Interviewer: What is the target, and where does the binder sit?

Designer: It is a bacterial zinc-dependent metalloprotease of the SprT family. A 93-residue minibinder lies across a glycine- and threonine-containing loop, the adjoining strand and nearby helices. All structures and binding effects here are computed estimates that experiments would have to confirm.

Interviewer: The target sequence is: MKLVNVPISLQQAIMNTLQQKLQQANLYLNRDFPEPTINYRQRGTTAGSAYIKNWEIRLNPVLLIENQQTFIDEVVPHELAHLLVYRYFGKVPPHGKQWRWMMEKVLNVPGHEHTL

The starting binder is: MKLTKKQIKEIKKKQKELGIDPKDPNSSRSIGFKLFIKLLEKGKINKELVENIKEGLEQAKEYEKNENVYASPDHKELEKVYKLVLKYLKKNK

Modelled complex:
């Protein structure tokens, strides 16, 4: 897999967002979910992916570089929500009502009104 | 390296055939595909984007076999999009 340079400051902003949203979720749910790992190995037209059993988020660095705020505001919470939903509810439809609830109520990210 | 407006329109049409709803903000495939089309429209097509597409095809094959991941599009449908993009890039070169 080819290397794509993601500036350190952008990596820090992404980790800060993840940590902030995870803290919100742990407080809201009265849980102590661990911090997922983030790497920049996602490729193609997919912005990110959530690896459930690995507790891992993969982000697409080619798309990230050109769309930084969208990744911070939407993609990172989106993938975190998948991880949280699985551990909180178990196996449910990935973009069903549980995921939407997690996004909107727990992570405070609008699911459909404030996309791009 | 640049795609024509007609070529981008055909790529968007292929997205619709894949069932990727551009109006569904909750789909990671929709978000990523929307951002990808924006790059094509801006003419930001370089060696990194071409390699990204090729590697994405290989990753999609892995996802089909892996229940551990939420981002598992049908790799055959993604293959069609990737091949179309690569075809146009080669033609315009």
């Amino acid at each position: 897999m080819k290397l794509v340079n993601v500036p350190i400051s952008l990596q820090q902003a992404i980790m800060n967002t993840l940590q902030q949203k995870l803290q919100q979720a742990n407080l809201y749910l009265n849980r102590d979910f661990p911090e997922p790992t983030i790497n920049y190995r996602q490729r193609g037209t997919t912005a990110g992916s959530a690896y459930i059993k690995n507790w891992e988020i993969r982000l697409n660095p080619v798309l990230l570089i050109e769309n930084q705020q969208t990744f911070i505001d939407e993609v990172v919470p989106h993938e975190l929500a998948h991880l949280l939903v699985y551990r909180y509810f178990g196996k449910v439809p990935p973009h069903g009502k549980q995921w939407r609830w997690m996004m909107e109520k727990v992570l405070n990210v609008p699911g459909h009104e404030h996309t791009l | 390296m640049k795609l024509t407006k007609k070529q981008i329109k055909e790529i968007k049409k292929k997205q619709k055939e894949l069932g990727i709803d551009p109006k569904d903000p909750n789909s990671s495939r929709s978000i990523g595909f929307k951002l990808f089309i924006k790059l094509l429209e801006k003419g930001k097509i370089n060696k990194e984007l071409v390699e990204n597409i090729k590697e994405g095809l290989e990753q999609a094959k892995e996802y089909e076999k892996n229940e551990n991941v939420y981002a598992s599009p049908d790799h055959k449908e993604l293959e069609k999009v990737y091949k179309l993009v690569l075809k146009y890039l080669k033609k315009n070169k």

Each trial is compared with the best design so far, the reference. What does G32A do?

Designer: It gives a far poorer predicted binder. Gly32, in the binder's second helix, only grazes target Thr45, Thr46, Ala47 and Leu63. Alanine presses against Thr46 and Ala47, while binder Phe33 and Asn26 lose backbone hydrogen bonds to target Thr45 and His95, respectively. There is probably too little room for even a methyl group.

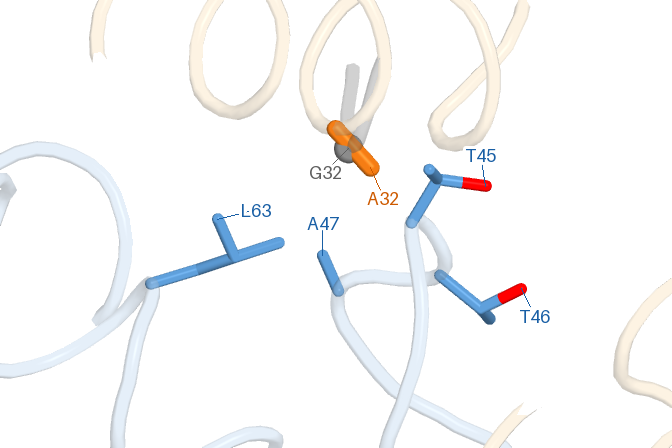
G32A is shown with the old residue in gray, the new side chain in orange, and target Thr45, Thr46, Ala47 and Leu63 in blue. Each close-up shows one of several predicted models, with close polar atoms joined by dashes; the text follows the consensus of the predictions, so the two can differ.

Interviewer: What about F36N, one turn along?

Designer: It scores far below the reference. Binder Phe36 rests against target Thr45. Asparagine touches both Thr45 and target Leu63, but a small polar amide is probably a poor substitute for a broad hydrophobic ring.

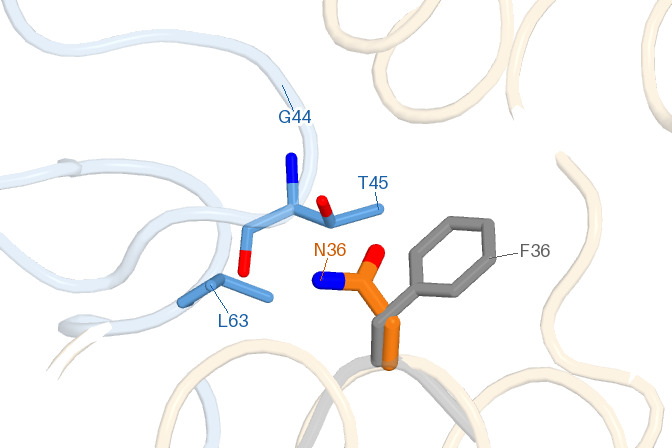
F36N is shown with target Gly44, Thr45 and Leu63.

Interviewer: And N52A, in the third helix?

Designer: It is predicted to be very damaging. Binder Asn52 nestles against target Arg43, Gly44 and Val62, hydrogen bonding to Gly44's backbone through both its own backbone and its side chain. The alanine variant cannot be placed reliably on the target, so blaming the missing amide is an inference.

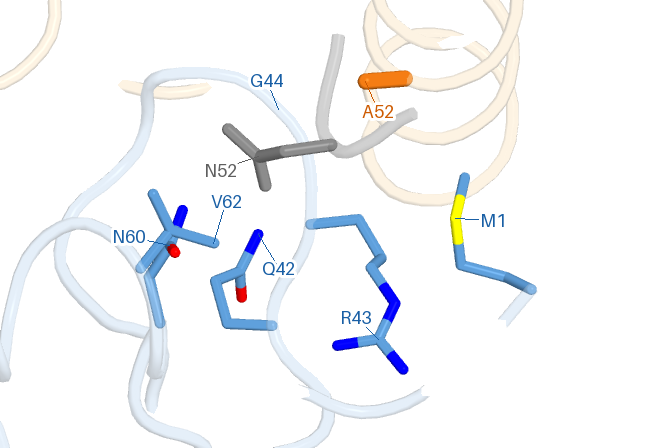
N52A is shown with target Arg43, Gly44 and Val62.

Interviewer: How does N26Y fare?

Designer: It is a better predicted binder and becomes the reference. In the loop before the second helix, binder Asn26 touches target Trp99 and Gly111, and its backbone bonds to His95. Tyrosine keeps the packing, reaches target Arg100 and hydrogen bonds to Gly111's backbone, while its own backbone bond switches to target His78. The larger ring plausibly covers this patch more fully.

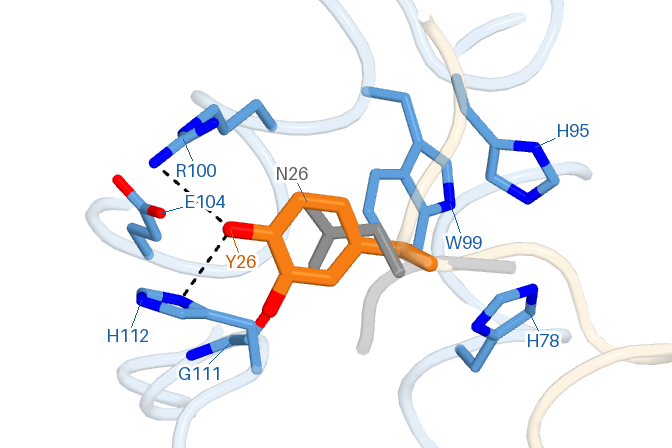
N26Y is shown with target His78, His95, Trp99, Arg100 and Gly111.

Interviewer: What happens with Y70I?

Designer: It scores about level with the reference and is not kept. In the loop after the third helix, isoleucine preserves binder Tyr70's backbone bond to target Ala50 and its packing against Ile52 and His82, though not Pro94. An aromatic ring seems dispensable here.

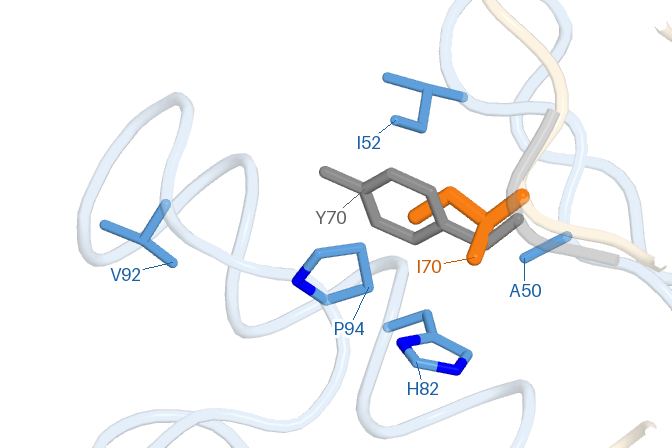
Y70I is shown with target Ala50, Ile52, His82 and Pro94.

Interviewer: And L39I, in the second helix?

Designer: It is predicted to be tolerated, without gain, so the reference stands. Binder Leu39 lies against target Glu66, and isoleucine adds target Leu63. Elsewhere, binder Tyr26 loses its bond to target Gly111. These similar hydrophobic side chains appear to serve equally well.

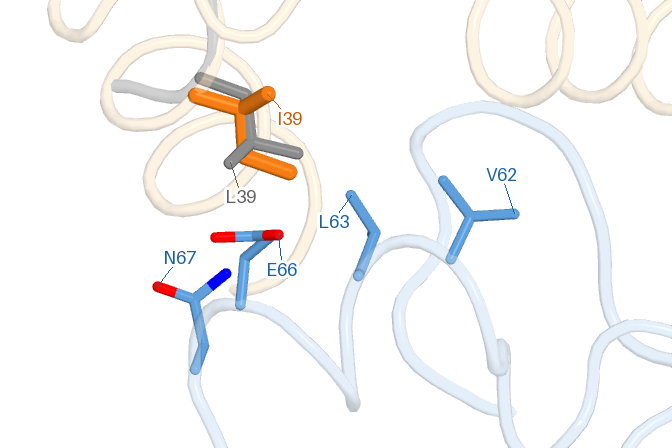
L39I is shown with target Val62, Leu63, Glu66 and Asn67.

Interviewer: What does F33R do in that helix?

Designer: It is expected to hurt. Binder Phe33 leans on target Thr45 and shares a backbone hydrogen bond with it, whereas arginine hardly reaches it. Binder Tyr26's bond to target Gly111 also goes. Arginine has the same backbone atoms, so the ring may help hold them in position.

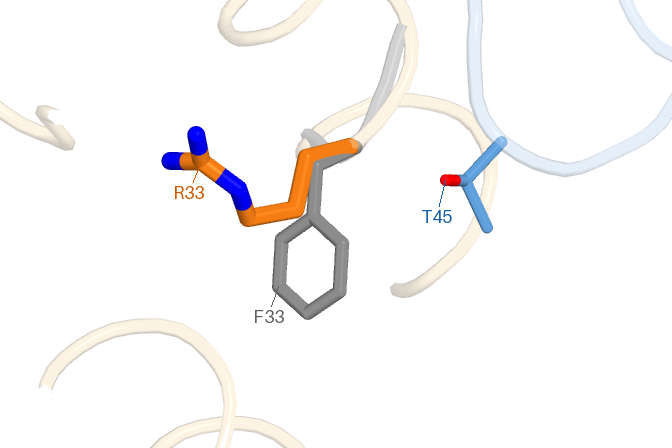
F33R is shown with target Thr45.

Interviewer: How about A71V?

Designer: It is neither superior nor inferior by the score, so alanine stays. Neither residue makes lasting target contact from this binder loop. Binder Ser28 gains a backbone bond to target Ala47 while binder Tyr26 loses its bond to Gly111, shifts that may offset each other.

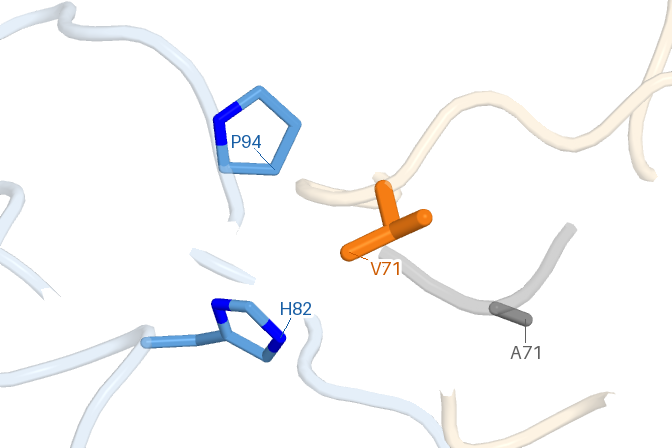
A71V is shown with target His82 and Pro94, with the old binder laid onto the new pose.

Interviewer: What comes of P22K?

Designer: It scores above the reference and is carried forward with N26Y. Neither proline nor lysine steadily touches the target from this loop. However, binder Ser28 trades packing against target His78 for hydrogen bonds to Ala47's backbone and Glu79. Removing a rigid proline may let the loop settle differently, though the added charge could also matter.

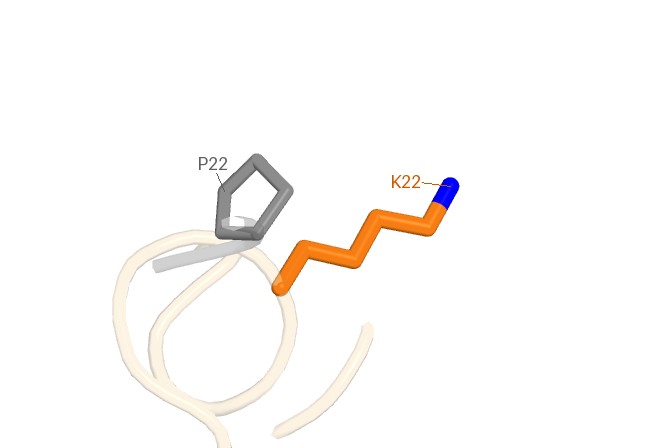
P22K is shown with no target residue close enough to be drawn.

Interviewer: And N68A?

Designer: It is predicted to be tolerated, but brings no advantage and is dropped. In this reference, binder loop residue Asn68 rests against target Lys53. Alanine does too, and adds a backbone bond with target Ile52, which requires no side-chain amide.

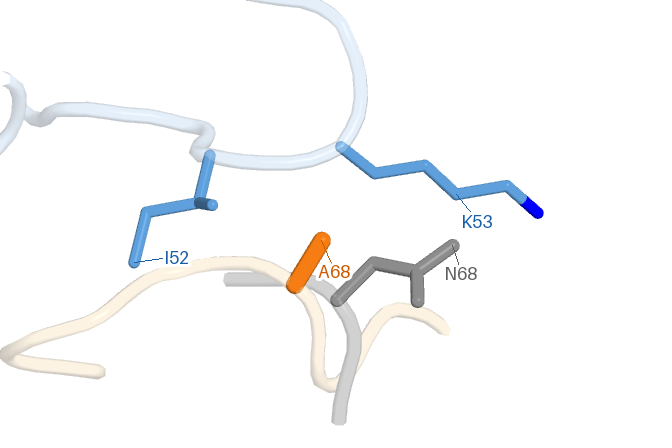
N68A is shown with target Ile52 and Lys53.

Interviewer: What about Y63Q, in the third helix?

Designer: It is superior by the score and joins the reference. Binder Tyr63 has no stable target contact at this stage, whereas glutamine hydrogen bonds to target Gln42 and Tyr51. Its flexible amide seems well matched to these polar partners. The gain comes despite a lost salt bridge between binder Lys44 and target Glu66.

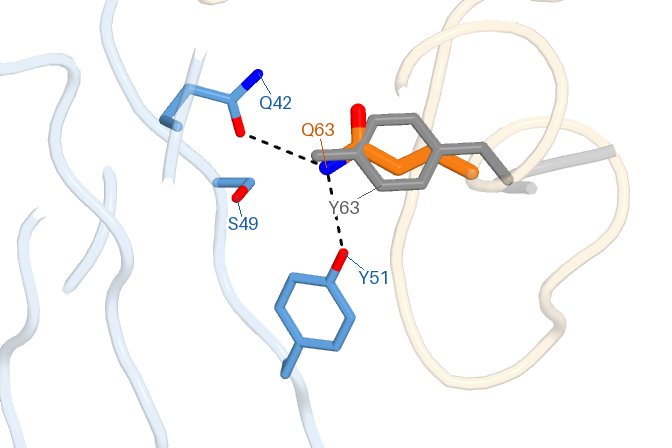
Y63Q is shown with target Gln42, Ser49 and Tyr51.

Interviewer: How does Y70I do on this reference?

Designer: Again it scores about level, and tyrosine stays. Binder Tyr70 now touches just target Pro94. Isoleucine instead meets target Ala50, Ile52, His82 and Leu83 and forms a backbone bond with Ala50, while binder Ser28 loses a bond to target Ala47. Broader contact need not mean better predicted binding.

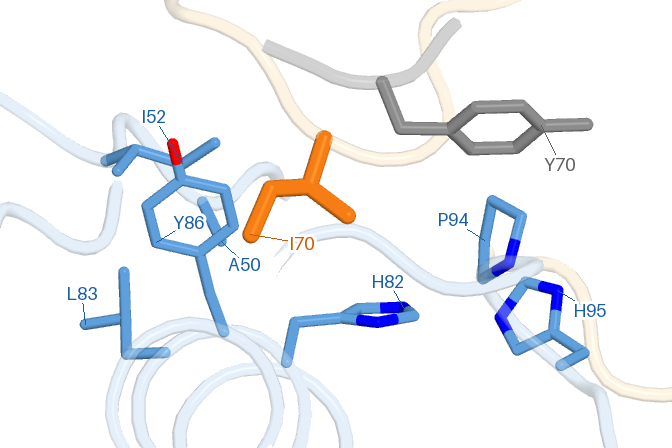
Y70I is shown with target Ala50, Ile52, His82, Leu83 and Pro94.

Interviewer: And K38M, in the second helix?

Designer: That is a poorer predicted binder. Lysine and methionine both merely brush target Asn67. Elsewhere, binder Leu35 loses contact with target Thr70, and binder Ser28 loses a bond to Ala47. The local contacts do not explain the decline, but the helix may shift.

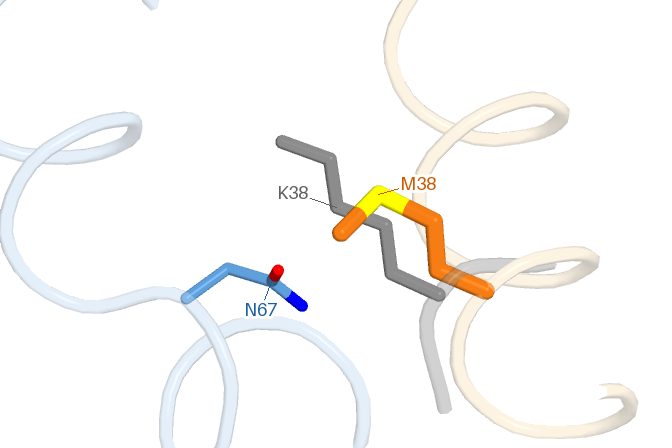
K38M is shown with target Asn67.

Interviewer: What does D24Y do?

Designer: It is predicted to be tolerated, leaving the reference unchanged. Binder loop residue Asp24 touches and hydrogen bonds to target His95, while tyrosine finds no steady partner. That bond appears dispensable, or is perhaps offset as binder Ile53 and Tyr82 settle against target Gly44.

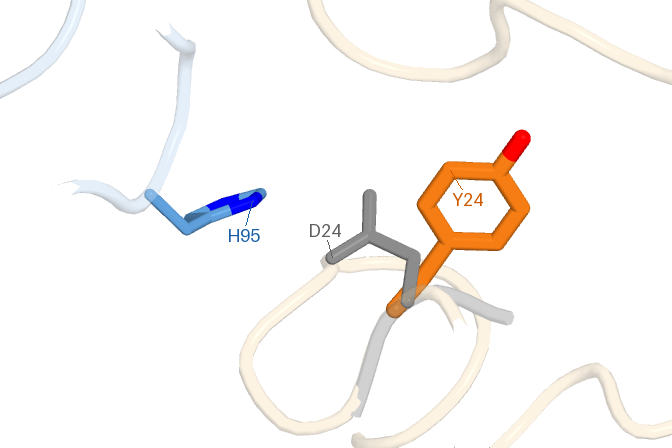
D24Y is shown with target His95.

Interviewer: And P25I, next door?

Designer: It scores below the reference. Binder Pro25 skims target His114, and isoleucine skims Glu113. Such faint contacts explain little, though proline may support a useful loop shape at this position.

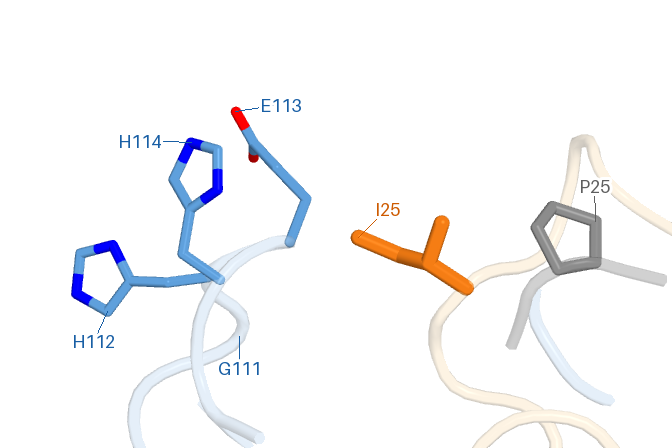
P25I is shown with target Gly111, His112, Glu113 and His114.

Interviewer: How about S27N, in the same loop?

Designer: It is predicted to be damaging. Both residues make only glancing contact with target His78 and His95, but neighboring binder Ser28 loses its hydrogen bonds to target Ala47 and Glu79. The bulkier asparagine may displace the start of the second helix.

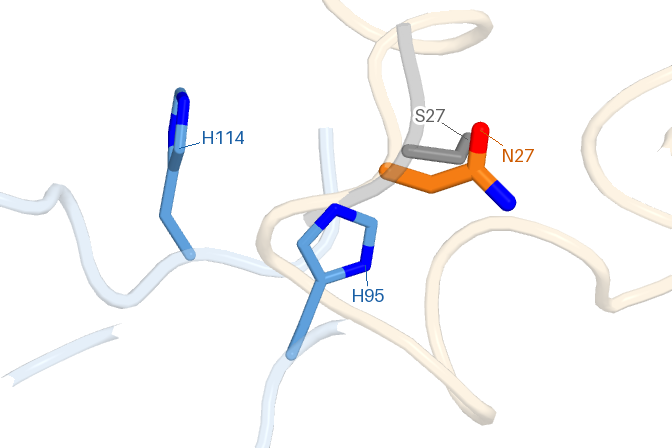
S27N is shown with target His95 and His114.

Interviewer: What happens with R29M?

Designer: It is expected neither to help nor to hurt, and is not adopted. From the binder's second helix, arginine and methionine each scarcely reach target Thr45 and Thr46, suggesting that the charge contributes little here.

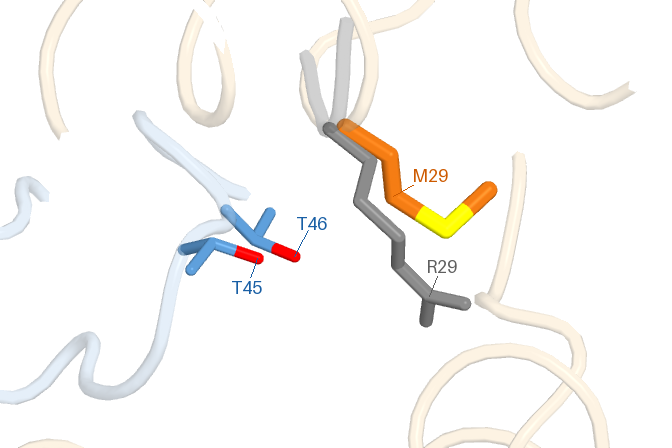
R29M is shown with target Thr45 and Thr46.

Interviewer: And Y82L, in the fourth helix?

Designer: It is inferior by the score. Binder Tyr82 sits against target Thr45 and hydrogen bonds to both its backbone and its side chain. Leucine is shorter, lacks a hydroxyl and is almost out of reach, which probably explains the decline. Binder Phe36 also loses contact with target Leu63.

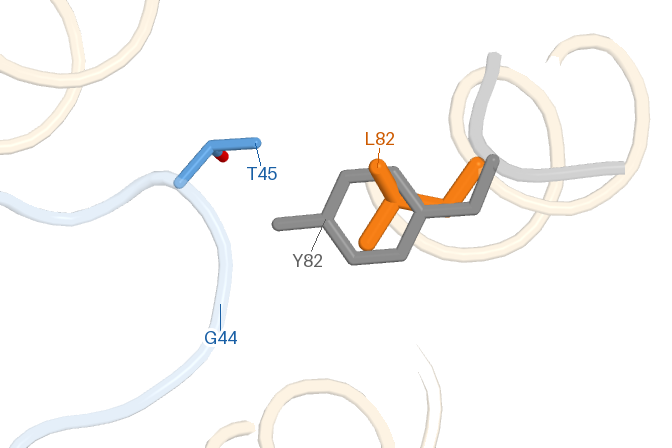
Y82L is shown with target Gly44 and Thr45.

Interviewer: What about D24K?

Designer: It is expected to hurt. Binder Asp24's hydrogen bond and packing with target His95 give way to a marginal contact. Since tyrosine gives up the same interactions without penalty, their loss alone is an unlikely cause. Lysine's positive charge may be unwelcome here.

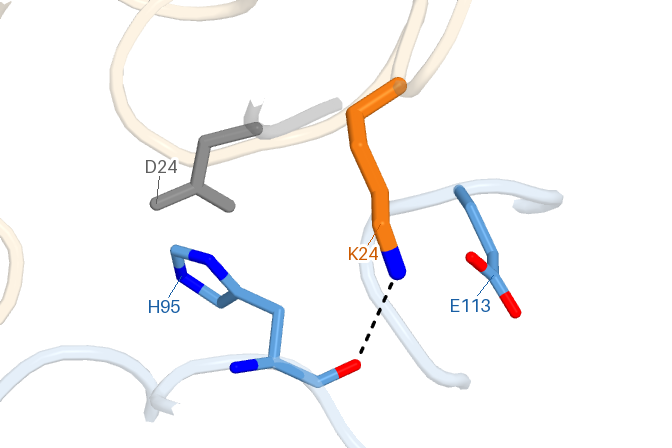
D24K is shown with target His95 and Glu113, with the old binder laid onto the new pose.

Interviewer: Which design is best overall?

Designer: The one carrying P22K, N26Y and Y63Q. It scores far above the start, with a confidently predicted interface.

Its sequence is: MKLTKKQIKEIKKKQKELGIDKKDPYSSRSIGFKLFIKLLEKGKINKELVENIKEGLEQAKEQEKNENVYASPDHKELEKVYKLVLKYLKKNK

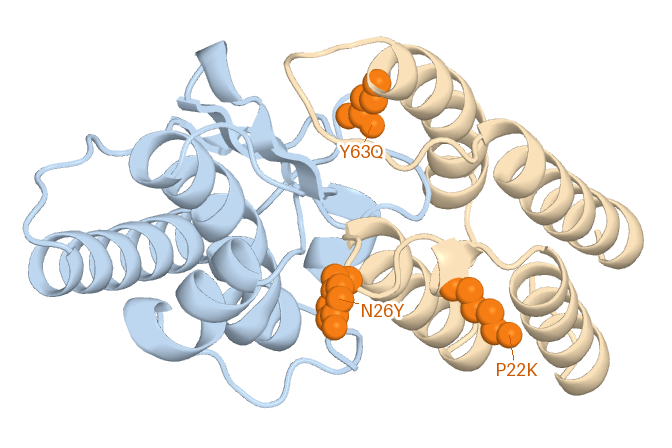
The final complex is shown with the target in pale blue, the binder in pale orange, and the P22K, N26Y and Y63Q side chains as orange spheres.

Interviewer: What does this target want from a binder?

Designer: The predictions favor a close fit around the target loop from Gly44 to Ala47. On the binder, that means tiny Gly32, hydrophobic rings at Phe33 and Phe36, an amide at Asn52 and the hydroxyl-bearing ring of Tyr82. On either side, they favor aromatic Tyr26 against target Trp99 and Arg100, and polar Gln63 bonding to target Gln42 and Tyr51.

The modelled interface also uses binder Ser28 at target Ala47 and Glu79, binder Leu35 against target Phe71, a salt bridge from binder Glu55 to target Arg43, and hydrogen bonds from binder Gln59 around target Gln42. No trial changes those binder residues, so their importance is inferred.

Interviewer: And what should a design avoid?

Designer: The predictions disfavor added bulk at binder position 32 and losing the ring at 36 or the amide at 52 most strongly. They also disfavor arginine at 33, leucine at 82 and lysine at 24. Positions with little target contact deserve care too: they favor lysine over proline at 22, and keeping Pro25, Ser27 and Lys38. Binder positions 29, 39, 68, 70 and 71 accept the changes tried, with no predicted gain.